The starting design is an antibody Fv directed at the type IV secretion system putative lipoprotein VirB7 from Ignavibacteriota.

Target: MKRIILLLFALLLVTSCSKKEEKFEAFGAEAFAFDIGDGTAEVNATVRVKGFTQTEKDNIYKAAVAYEVDLVKPDSTIRKSVFKFIQKDEKNEPINDVALDTQFSLDSTYKAGTYTLIYRIADKNSDNTLETKVNFDLEW

Starting design: VH: QVQLVQSGAEVKKPGASVKVSCKASGYTFTLVRAHWVRQAPGQGLEWMGEISLRNGKTNYNEKFNTRVTMTRDTSTSTVYMELSSLRSEDTAVYYCVLREPNTVNELLFYWGQGTTVTVSS VL: DIQLTQSPSFLSASVGDRVTITCSASTSKGLVEWYQQKPGKAPKLLIYTNKILESGVPSRFSGSGSGTEFTLTISSLQPEDFATYYCHQKYYKHSTFGQGTKLEIK

This is the structural model for those sequences.
Amino acid sequence: MKRIILLLFALLLVTSCSKKEEKFEAFGAEAFAFDIGDGTAEVNATVRVKGFTQTEKDNIYKAAVAYEVDLVKPDSTIRKSVFKFIQKDEKNEPINDVALDTQFSLDSTYKAGTYTLIYRIADKNSDNTLETKVNFDLEW
Amino acid sequence: QVQLVQSGAEVKKPGASVKVSCKASGYTFTLVRAHWVRQAPGQGLEWMGEISLRNGKTNYNEKFNTRVTMTRDTSTSTVYMELSSLRSEDTAVYYCVLREPNTVNELLFYWGQGTTVTVSS
Amino acid sequence: DIQLTQSPSFLSASVGDRVTITCSASTSKGLVEWYQQKPGKAPKLLIYTNKILESGVPSRFSGSGSGTEFTLTISSLQPEDFATYYCHQKYYKHSTFGQGTKLEIK
């Protein structure tokens, strides 16, 4: 029993003694809604992420970041999964950040007001996840 | 399974008008916009304008604003582009494009086969 | 007034090459699409929303960029990829195409 506990503790210490890595975090969030004039609004949004794990082989760097976006309406009700994607990037140099571009439409049943996008983000090359929000105003 | 079938090739004289049709099949005509794009021989793509299939509201490229008319017939799932006062430089292939927002992060894009319009004396 | 500047206008490359085509926009509010066109055919959508690959498009095609600078990359050029490529930006009521990039066999 003591040896098993010691091995588990030593394993935890080894995993915590890795080199310093950039924190997995989101930044630069923007969202815009545009009344197209035919009873629809187009929503364009983006969030940038950095600190994801990259794989490297022969100077080719690859990243994979999954995201799913939920919409919070002005009355606080939620429409789940208005957008989802796995953003894969490949460069011949280290990847500094990636943009999680998002586009969807709203019809005229959506009332004017302030909406919130909730980004649920997962690094596919690690166990890291994060959540971030961005607001937009809808006017008709 | 969505198909866009455009009307056949046209030969016109300068000063005439042409009306190109684009019929959609295998599709429900709801929250869709139709665009018209043309391409002169050896040239790039040129956006001409768009029409909402829901309410008929149009938005034209200023270059064509005085000569282009776009209409739709929801009962036949057909859109039309009419270009008047034709000139030789209007010789081009004319494409209809249906664009549909969807509920799961896909923008659906359907291109017609193109309609050749030749304007010659 | 949206401006969309595509570069280069002409590119000569060999099968197996990695090629890159760039597109510069005058506004950051729009999203970019990439089209491939072969002679006598309608344009074919490759990429939309800057980076999303259209269904049935080979994975050697990729889109990158955000804001005002966008890139189409073909990771290993195939014989069927020799075509003209267009970027397109739609922002609100504005729509414009880049002038095109003709990709020819070296």
């Amino acid at each position: 029993m003591k040896r098993i506990i010691l091995l588990l503790f030593a394993l935890l210490l080894v995993t915590s003694c890795s080199k310093k890595e950039e924190k997995f975090e989101a930044f630069g969030a923007e969202a815009f809604a545009f009344d197209i004039g035919d009873g629809t609004a187009e929503v364009n949004a983006t969030v940038r992420v950095k600190g994801f794990t990259q794989t490297e082989k022969d100077n080719i760097y690859k990243a994979a970041v999954a995201y799913e976006v939920d919409l919070v309406k002005p009355d606080s009700t939620i429409r789940k999964s208005v957008f989802k994607f796995i953003q894969k990037d490949e460069k011949n140099e280290p990847i500094n950040d990636v943009a999680l571009d998002t586009q969807f439409s709203l019809d005229s049943t959506y009332k004017a007001g302030t909406y919130t996008l909730i980004y649920r983000i997962a690094d596919k090359n690690s166990d890291n996840t994060l959540e971030t929000k961005v607001n937009f105003d809808l006017e008709w | 399974q969505v198909q866009l079938v455009q009307s056949g090739a046209e030969v016109k004289k300068p000063g005439a008008s042409v009306k190109v049709s684009c019929k959609a099949s295998g599709y429900t005509f709801t929250l869709v916009r139709a665009h018209w794009v043309r391409q002169a021989p050896g040239q790039g793509l040129e956006w001409m304008g768009e029409i909402s299939l829901r309410n008929g509201k149009t938005n034209y490229n200023e270059k064509f604003n005085t000569r282009v008319t776009m209409t739709r017939d929801t009962s036949t799932s057909t859109v039309y582009m009419e270009l008047s006062s034709l000139r030789s430089e209007d010789t081009a292939v004319y494409y209809c494009v249906l664009r549909e927002p969807n509920t799961v992060n896909e923008l659906l894009f359907y291109w017609g086969q193109g309609t050749t319009v030749t304007v010659s004396s | 007034d949206i401006q969309l500047t595509q570069s280069p206008s002409f590119l000569s490359a060999s099968v197996g090459d990695r090629v890159t085509i760039t597109c510069s926009a005058s506004t950051s509010k729009g999203l970019v699409e990439w089209y491939q066109q072969k002679p006598g055919k309608a344009p074919k959508l490759l990429i939309y929303t800057n980076k999303i690959l259209e269904s049935g498009v080979p994975s050697r095609f990729s889109g990158s960029g955000s804001g005002t600078e966008f890139t189409l990359t073909i990771s290993s050029l195939q014989p069927e990829d020799f075509a003209t490529y267009y970027c397109h930006q739609k922002y609100y009521k504005h729509s414009t195409f880049g002038q095109g990039t003709k990709l020819e066999i070296k």

The prefixes H: and L: mark the antibody's heavy and light chains, and target residues have no prefix. Numbering runs sequentially along each chain. However plausible, all structures and binding effects here are computed, not measured.

The light chain lies across the target's strands. L:Lys29, L:Tyr91 and L:Tyr92 gather around Phe34, while CDR-L2 reaches Phe83, Phe85, Gln87 and Asp101. The heavy chain meets the loop from Ile36 to Thr40, where H:Arg33 forms a salt bridge with Asp38. Each trial edits the parent, the best design so far.

## Trial 1: L:Leu31 and L:Thr49

Proline goes in place of L:Leu31, which rests against Asn44 and Gln103, and alanine in place of L:Thr49, which touches Asp101. Predicted affinity decreases sharply, and both edits are dropped. No reliable bound structure emerges. Proline may distort CDR-L1, or alanine may leave a gap, but their effects cannot be separated.

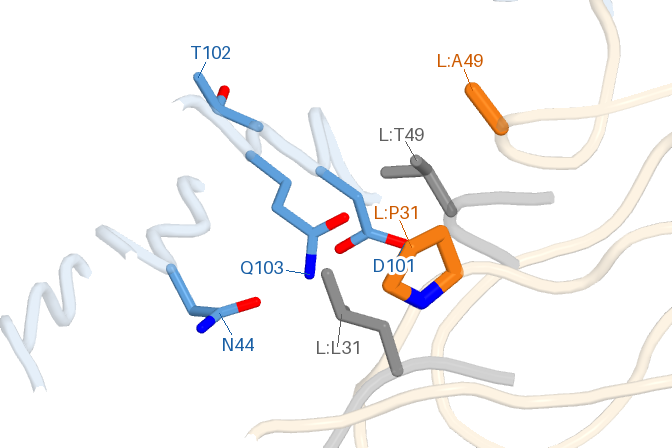
Proline in place of L:Leu31 and alanine in place of L:Thr49 near Asn44, Asp101 and Gln103, with old side chains gray, new ones orange and target residues blue. Dashes in these pictures mark polar contacts in a single prediction; the discussion ignores those that don't recur across predictions.

## Trial 2: L:Lys51

This trial puts serine in place of L:Lys51, which lies against Gln87. The edit is predicted to be severely damaging, so the parent stands. The antibody can no longer be placed with confidence. A long, positive side chain probably suits a surface bearing Asp89 and Asp101, and serine offers neither reach nor charge.

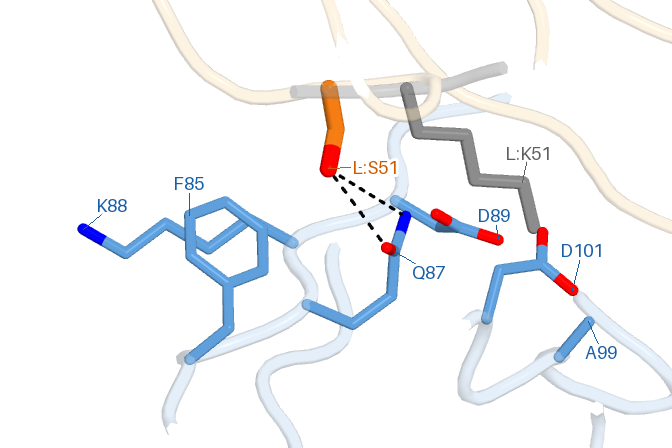
Serine in place of L:Lys51, with Gln87, Asp89 and Asp101.

## Trial 3: H:Arg54 and L:Lys29

Leucine goes in place of H:Arg54, which grazes Asp38, Gly39, Thr40 and Ser108. Arginine goes in place of L:Lys29, which lies on Phe32 and Phe34 and hydrogen-bonds through its backbone to Asn44. Predicted binding is essentially unchanged, and neither edit is kept. L:Arg29 reproduces the lysine's contacts, while H:Leu54 makes no lasting contact, suggesting that H:Arg54 contributes little in this parent.

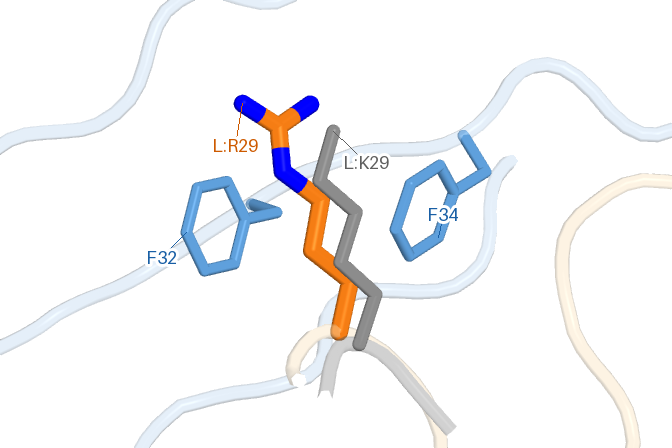
Arginine in place of L:Lys29, beside Phe32 and Phe34.

## Trial 4: L:Ile52

Asparagine is tried in place of L:Ile52, which nestles against Phe83 and Phe85. Predicted binding is greatly reduced, and the edit is discarded. The complex is too uncertain to yield contacts, but a short polar amide is probably a poor partner for these aromatic rings.

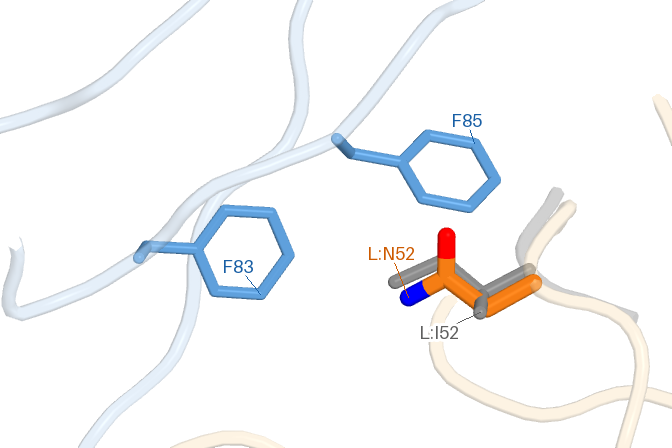
Asparagine in place of L:Ile52, with Phe83 and Phe85.

## Trial 5: H:Lys57

The edit is arginine in place of H:Lys57, which only brushes Gly37. It is predicted to be neutral and is not retained. Arginine settles more closely on Gly37, while L:Lys29 loses contact with Phe34. Exchanging positive side chains at this edge seems to matter little.

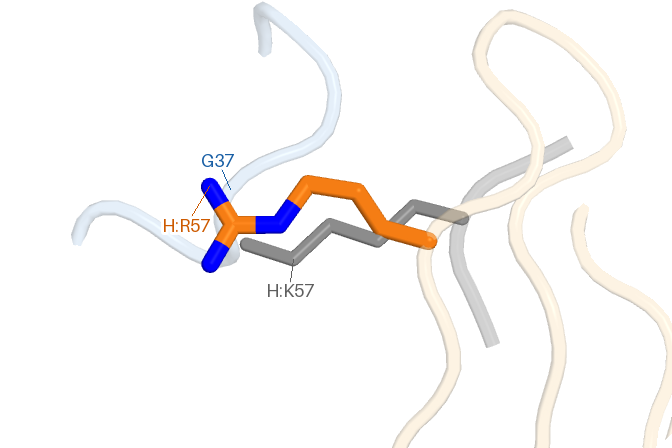
Arginine in place of H:Lys57, near Gly37.

## Trial 6: L:Asn50

Threonine goes in place of L:Asn50, which touches and hydrogen-bonds to Asp101. Predicted affinity decreases, so asparagine stays. Threonine still touches Asp101 but loses the hydrogen bond, and new contacts elsewhere do not compensate. The amide probably reaches the carboxylate in a way the shorter hydroxyl side chain cannot.

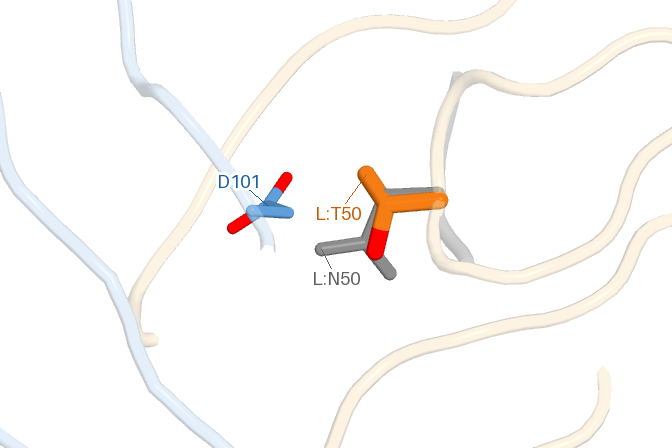
Threonine in place of L:Asn50, beside Asp101.

## Trial 7: L:Tyr92

This trial puts glycine in place of L:Tyr92, a CDR-L3 residue resting on Phe34 and Asp35. Predicted binding is improved, and the variant becomes the parent. The ring's contacts vanish, and the backbone of L:Gly92 hydrogen-bonds to Glu42. Removing the side chain may give the loop room or flexibility to fit the target.

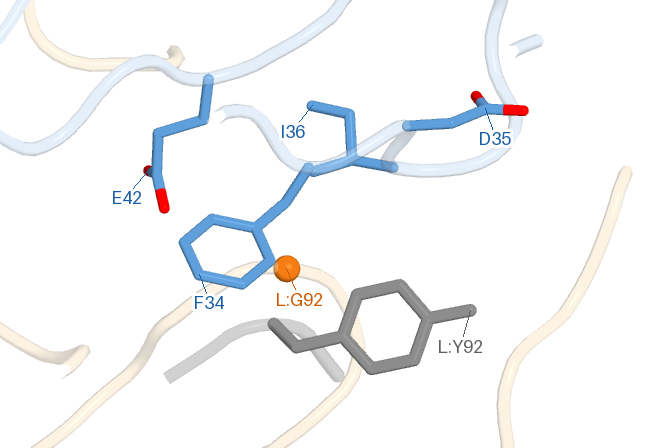
Glycine in place of L:Tyr92, with Phe34, Asp35 and Glu42.

## Trial 8: L:Leu31 and L:Ile52

Phenylalanine goes in place of L:Leu31, which contacts Asn44 and Gln103, and arginine in place of L:Ile52, now resting on Phe85. The pair is predicted to be advantageous, and both edits enter the parent.

L:Phe31 keeps the leucine's contacts and extends to Asp101 and Thr102. L:Arg52 stays on Phe85 and hydrogen-bonds to Tyr67 and the backbone of Asp101. Nearby, L:Lys51 shifts partners, gaining a salt bridge with Asp89 and a hydrogen bond to the backbone of Ala99. The ring probably covers more strand surface, and arginine, unlike asparagine, has a long aliphatic stem to lay against phenylalanine. Neither edit can be credited alone.

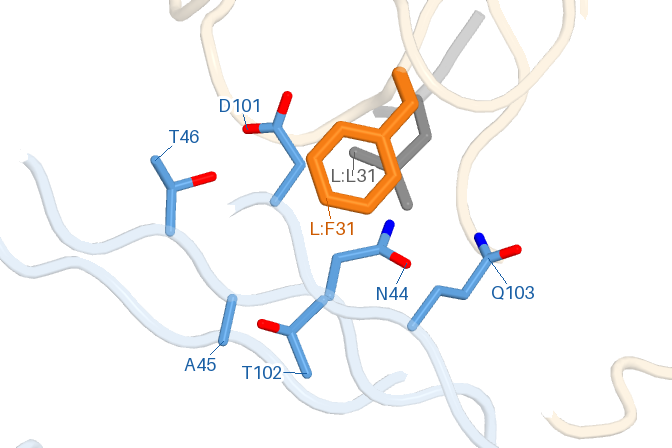
Phenylalanine in place of L:Leu31, with Asn44, Asp101, Thr102 and Gln103.

## Trial 9: L:Asn50 and L:Gly92

Serine goes in place of L:Asn50, which hydrogen-bonds to Asp101, and leucine in place of L:Gly92, whose backbone bonds to Glu42. Together they are predicted to be strongly deleterious, and the parent stands. No dependable binding arrangement is found. Both hydrogen bonds may be lost, and either edit could be responsible.

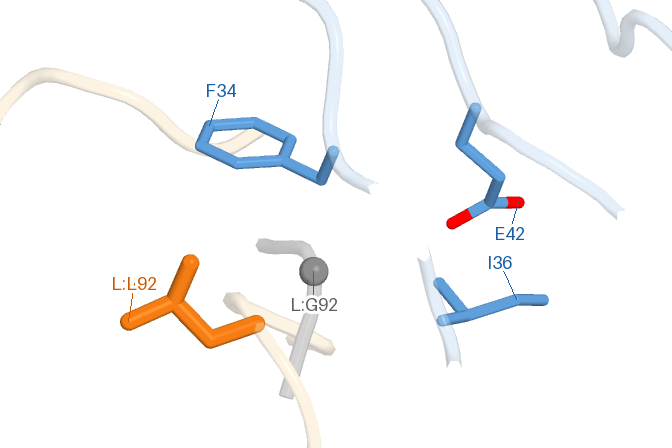
Leucine in place of L:Gly92, with Phe34, Ile36 and Glu42.

## Trial 10: L:Tyr91

Leucine is tried in place of L:Tyr91, which leans on Phe34. The edit is predicted to be tolerated, without clear gain, and is not kept. Leucine also meets Phe34, while polar contacts rearrange elsewhere. Hydrophobic contact appears sufficient here without an aromatic ring.

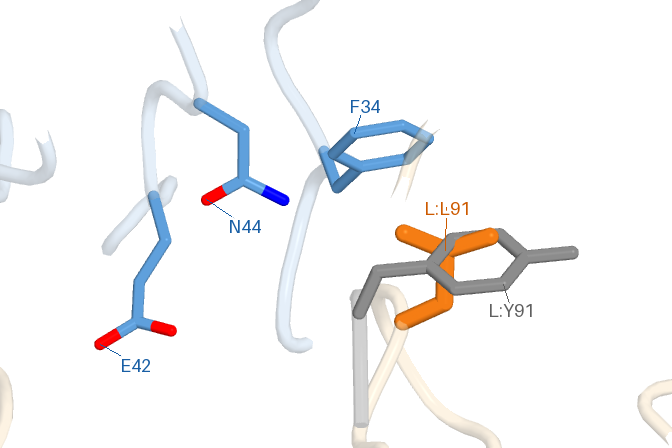
Leucine in place of L:Tyr91, with Phe34, Glu42 and Asn44.

## Trial 11: L:Gly92

Valine goes in place of L:Gly92, whose backbone bonds to Glu42. Predicted affinity decreases steeply, so glycine remains. Valine touches Phe34, but the Glu42 bond disappears, as does a bond between L:Ser28 and Glu30. Its branched side chain may crowd the loop or restrict its backbone.

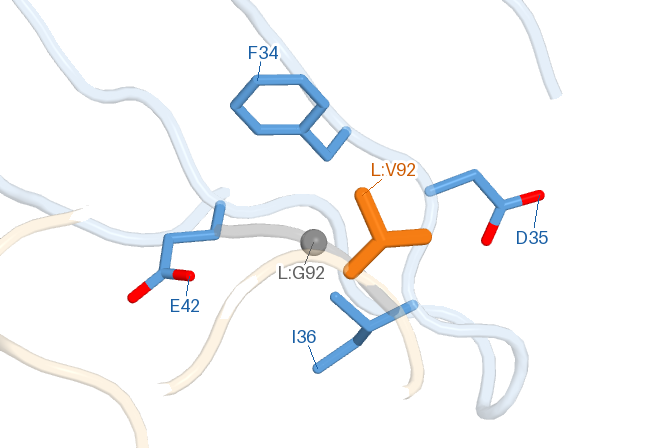
Valine in place of L:Gly92, with Phe34, Asp35 and Glu42.

## Trial 12: H:Asn105 and L:Lys51

Glycine goes in place of H:Asn105, which touches Phe83 and Phe85 and bonds to the backbone of Lys84. Arginine goes in place of L:Lys51, which engages Gln87, Asp89 and Ala99. Predicted binding is about the same, and neither edit is adopted. H:Gly105 has no persistent contact, while L:Arg51 stays on Gln87 and forms a salt bridge with Asp101 instead of Asp89. Set beside the serine result, this suggests that length and positive charge matter more than the particular acidic partner.

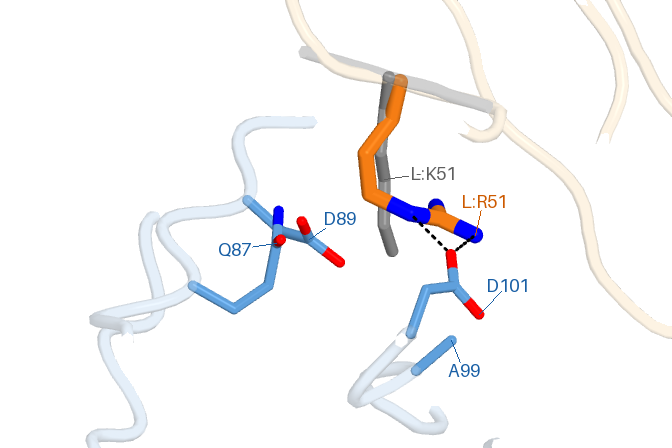
Arginine in place of L:Lys51, with Gln87, Asp89, Ala99 and Asp101.

## Trial 13: H:Leu107 and L:Tyr91

This trial combines isoleucine in place of H:Leu107, which has no stable target contact, with leucine in place of L:Tyr91, which lies on Phe34. The pair is predicted to be neutral, and the parent stands. H:Ile107 just reaches Gln103, and L:Leu91 preserves the Phe34 contact. Polar gains and losses elsewhere may roughly cancel.

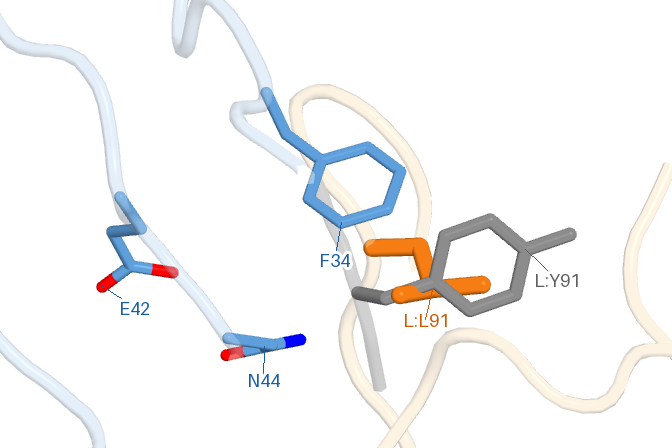
Leucine in place of L:Tyr91, near Phe34, Glu42 and Asn44.

## Trial 14: L:Gly92

Aspartate is tried in place of L:Gly92, the backbone partner of Glu42. Predicted binding is reduced, and the edit is dropped. Like valine, aspartate touches Phe34 and loses the Glu42 bond. Repulsion from nearby acids may contribute, but uncharged tyrosine and valine also trail glycine, so space or backbone freedom is the likelier common cause.

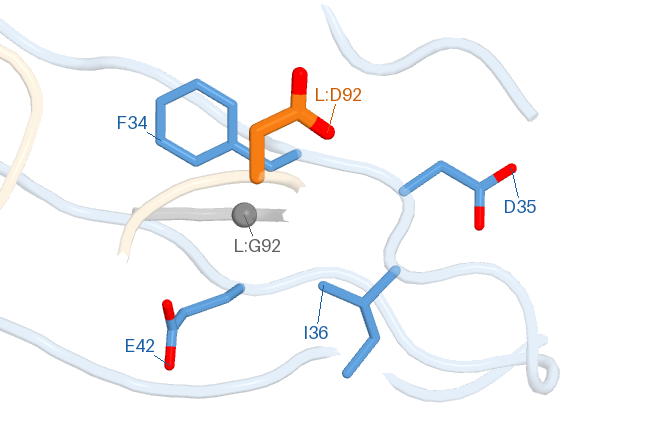
Aspartate in place of L:Gly92, with Phe34, Asp35 and Glu42.

## Trial 15: H:Asn102

Serine goes in place of H:Asn102, which skims Gln103 and Phe104. Predicted binding is effectively unchanged, and asparagine stays. Serine makes no sustained contact, so the original light touch probably adds little.

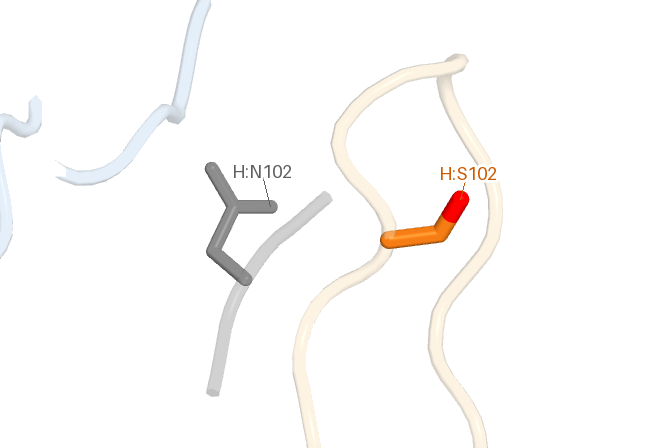
Serine in place of H:Asn102, with the parent laid onto the new pose and no target residue close enough to draw.

## Trial 16: H:Pro101

The edit is leucine in place of H:Pro101, a CDR-H3 residue in marginal contact with Ser105. Predicted affinity increases, and this variant becomes the parent. Leucine lies against Glu42, Gln103 and Phe104. H:Arg99 gains a salt bridge with Glu42, and H:Asn105 reaches Phe104 and the backbone of Val82. Leucine may fill unused space, and removing proline may free the loop. The bonds from L:Arg52 to Tyr67 and from L:Gly92 to Glu42 are lost, so neither appears indispensable.

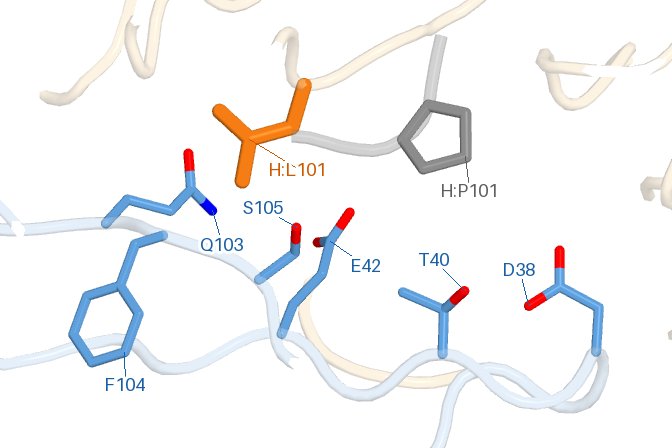
Leucine in place of H:Pro101, with Glu42, Gln103, Phe104 and Ser105.

## Trial 17: H:Asn105

Glycine goes in place of H:Asn105, which now touches Phe83 and Phe104 and bonds to the backbone of Val82. The edit is predicted to be neutral and is not kept. Glycine only grazes this patch, but the backbones of H:Leu101 and H:Asn102 gain hydrogen bonds to Ser105, and H:Arg54 forms a salt bridge with Asp38. These adjustments may offset the missing side chain.

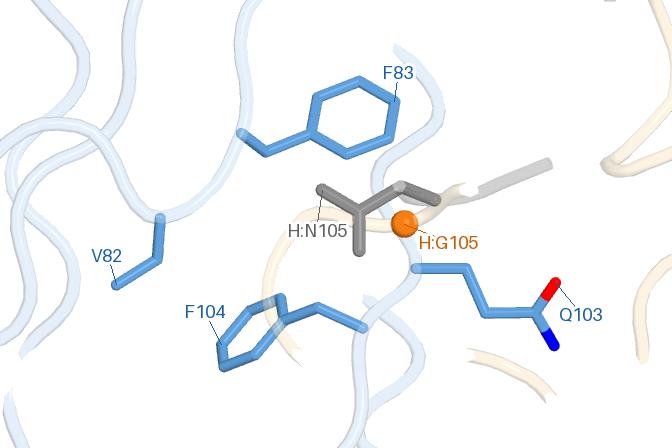
Glycine in place of H:Asn105, with Val82, Phe83, Gln103 and Phe104.

## What the target favors

The best design comes from trial 16. It carries glycine in place of L:Tyr92, phenylalanine in place of L:Leu31, arginine in place of L:Ile52 and leucine in place of H:Pro101. Its predicted binding is greatly improved over the start, and its interface is modelled with confidence.

Final design: VH: QVQLVQSGAEVKKPGASVKVSCKASGYTFTLVRAHWVRQAPGQGLEWMGEISLRNGKTNYNEKFNTRVTMTRDTSTSTVYMELSSLRSEDTAVYYCVLRELNTVNELLFYWGQGTTVTVSS VL: DIQLTQSPSFLSASVGDRVTITCSASTSKGFVEWYQQKPGKAPKLLIYTNKRLESGVPSRFSGSGSGTEFTLTISSLQPEDFATYYCHQKYGKHSTFGQGTKLEIK

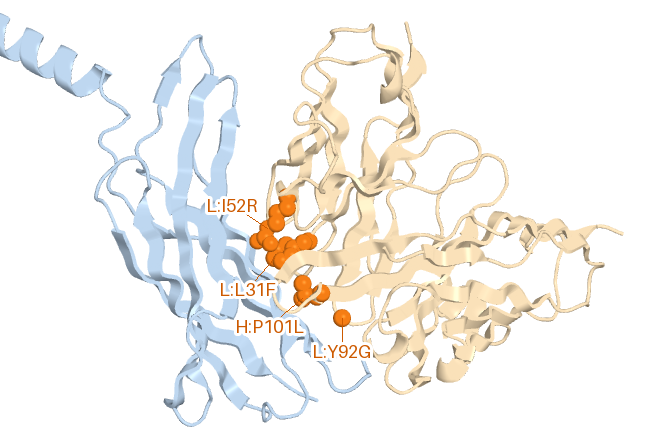
The final complex, with the target pale blue, the antibody pale orange and side chains that differ from the start as orange spheres.

Along the strands, the predictions favor an amide at L:50 to hydrogen-bond with Asp101, a long positive side chain at L:51 near Asp89 and Asp101, and enough aliphatic surface at L:52 to cover Phe83 and Phe85. Phenylalanine at L:31 is favored together with arginine at L:52. Around Phe34, lysine or arginine serves at L:29 and tyrosine or leucine at L:91, while L:92 prefers glycine.

On the heavy chain, the predictions favor leucine at H:101, against Gln103 and Phe104. H:Arg33 and H:Arg99 pair with Asp38 and Glu42, although no trial tests them. The edits tried at H:54, H:57, H:102, H:105 and H:107 make little predicted difference.

The predictions argue against short polar replacements at L:51 and L:52, threonine at L:50, added bulk at L:92, and proline at L:31 combined with alanine at L:49.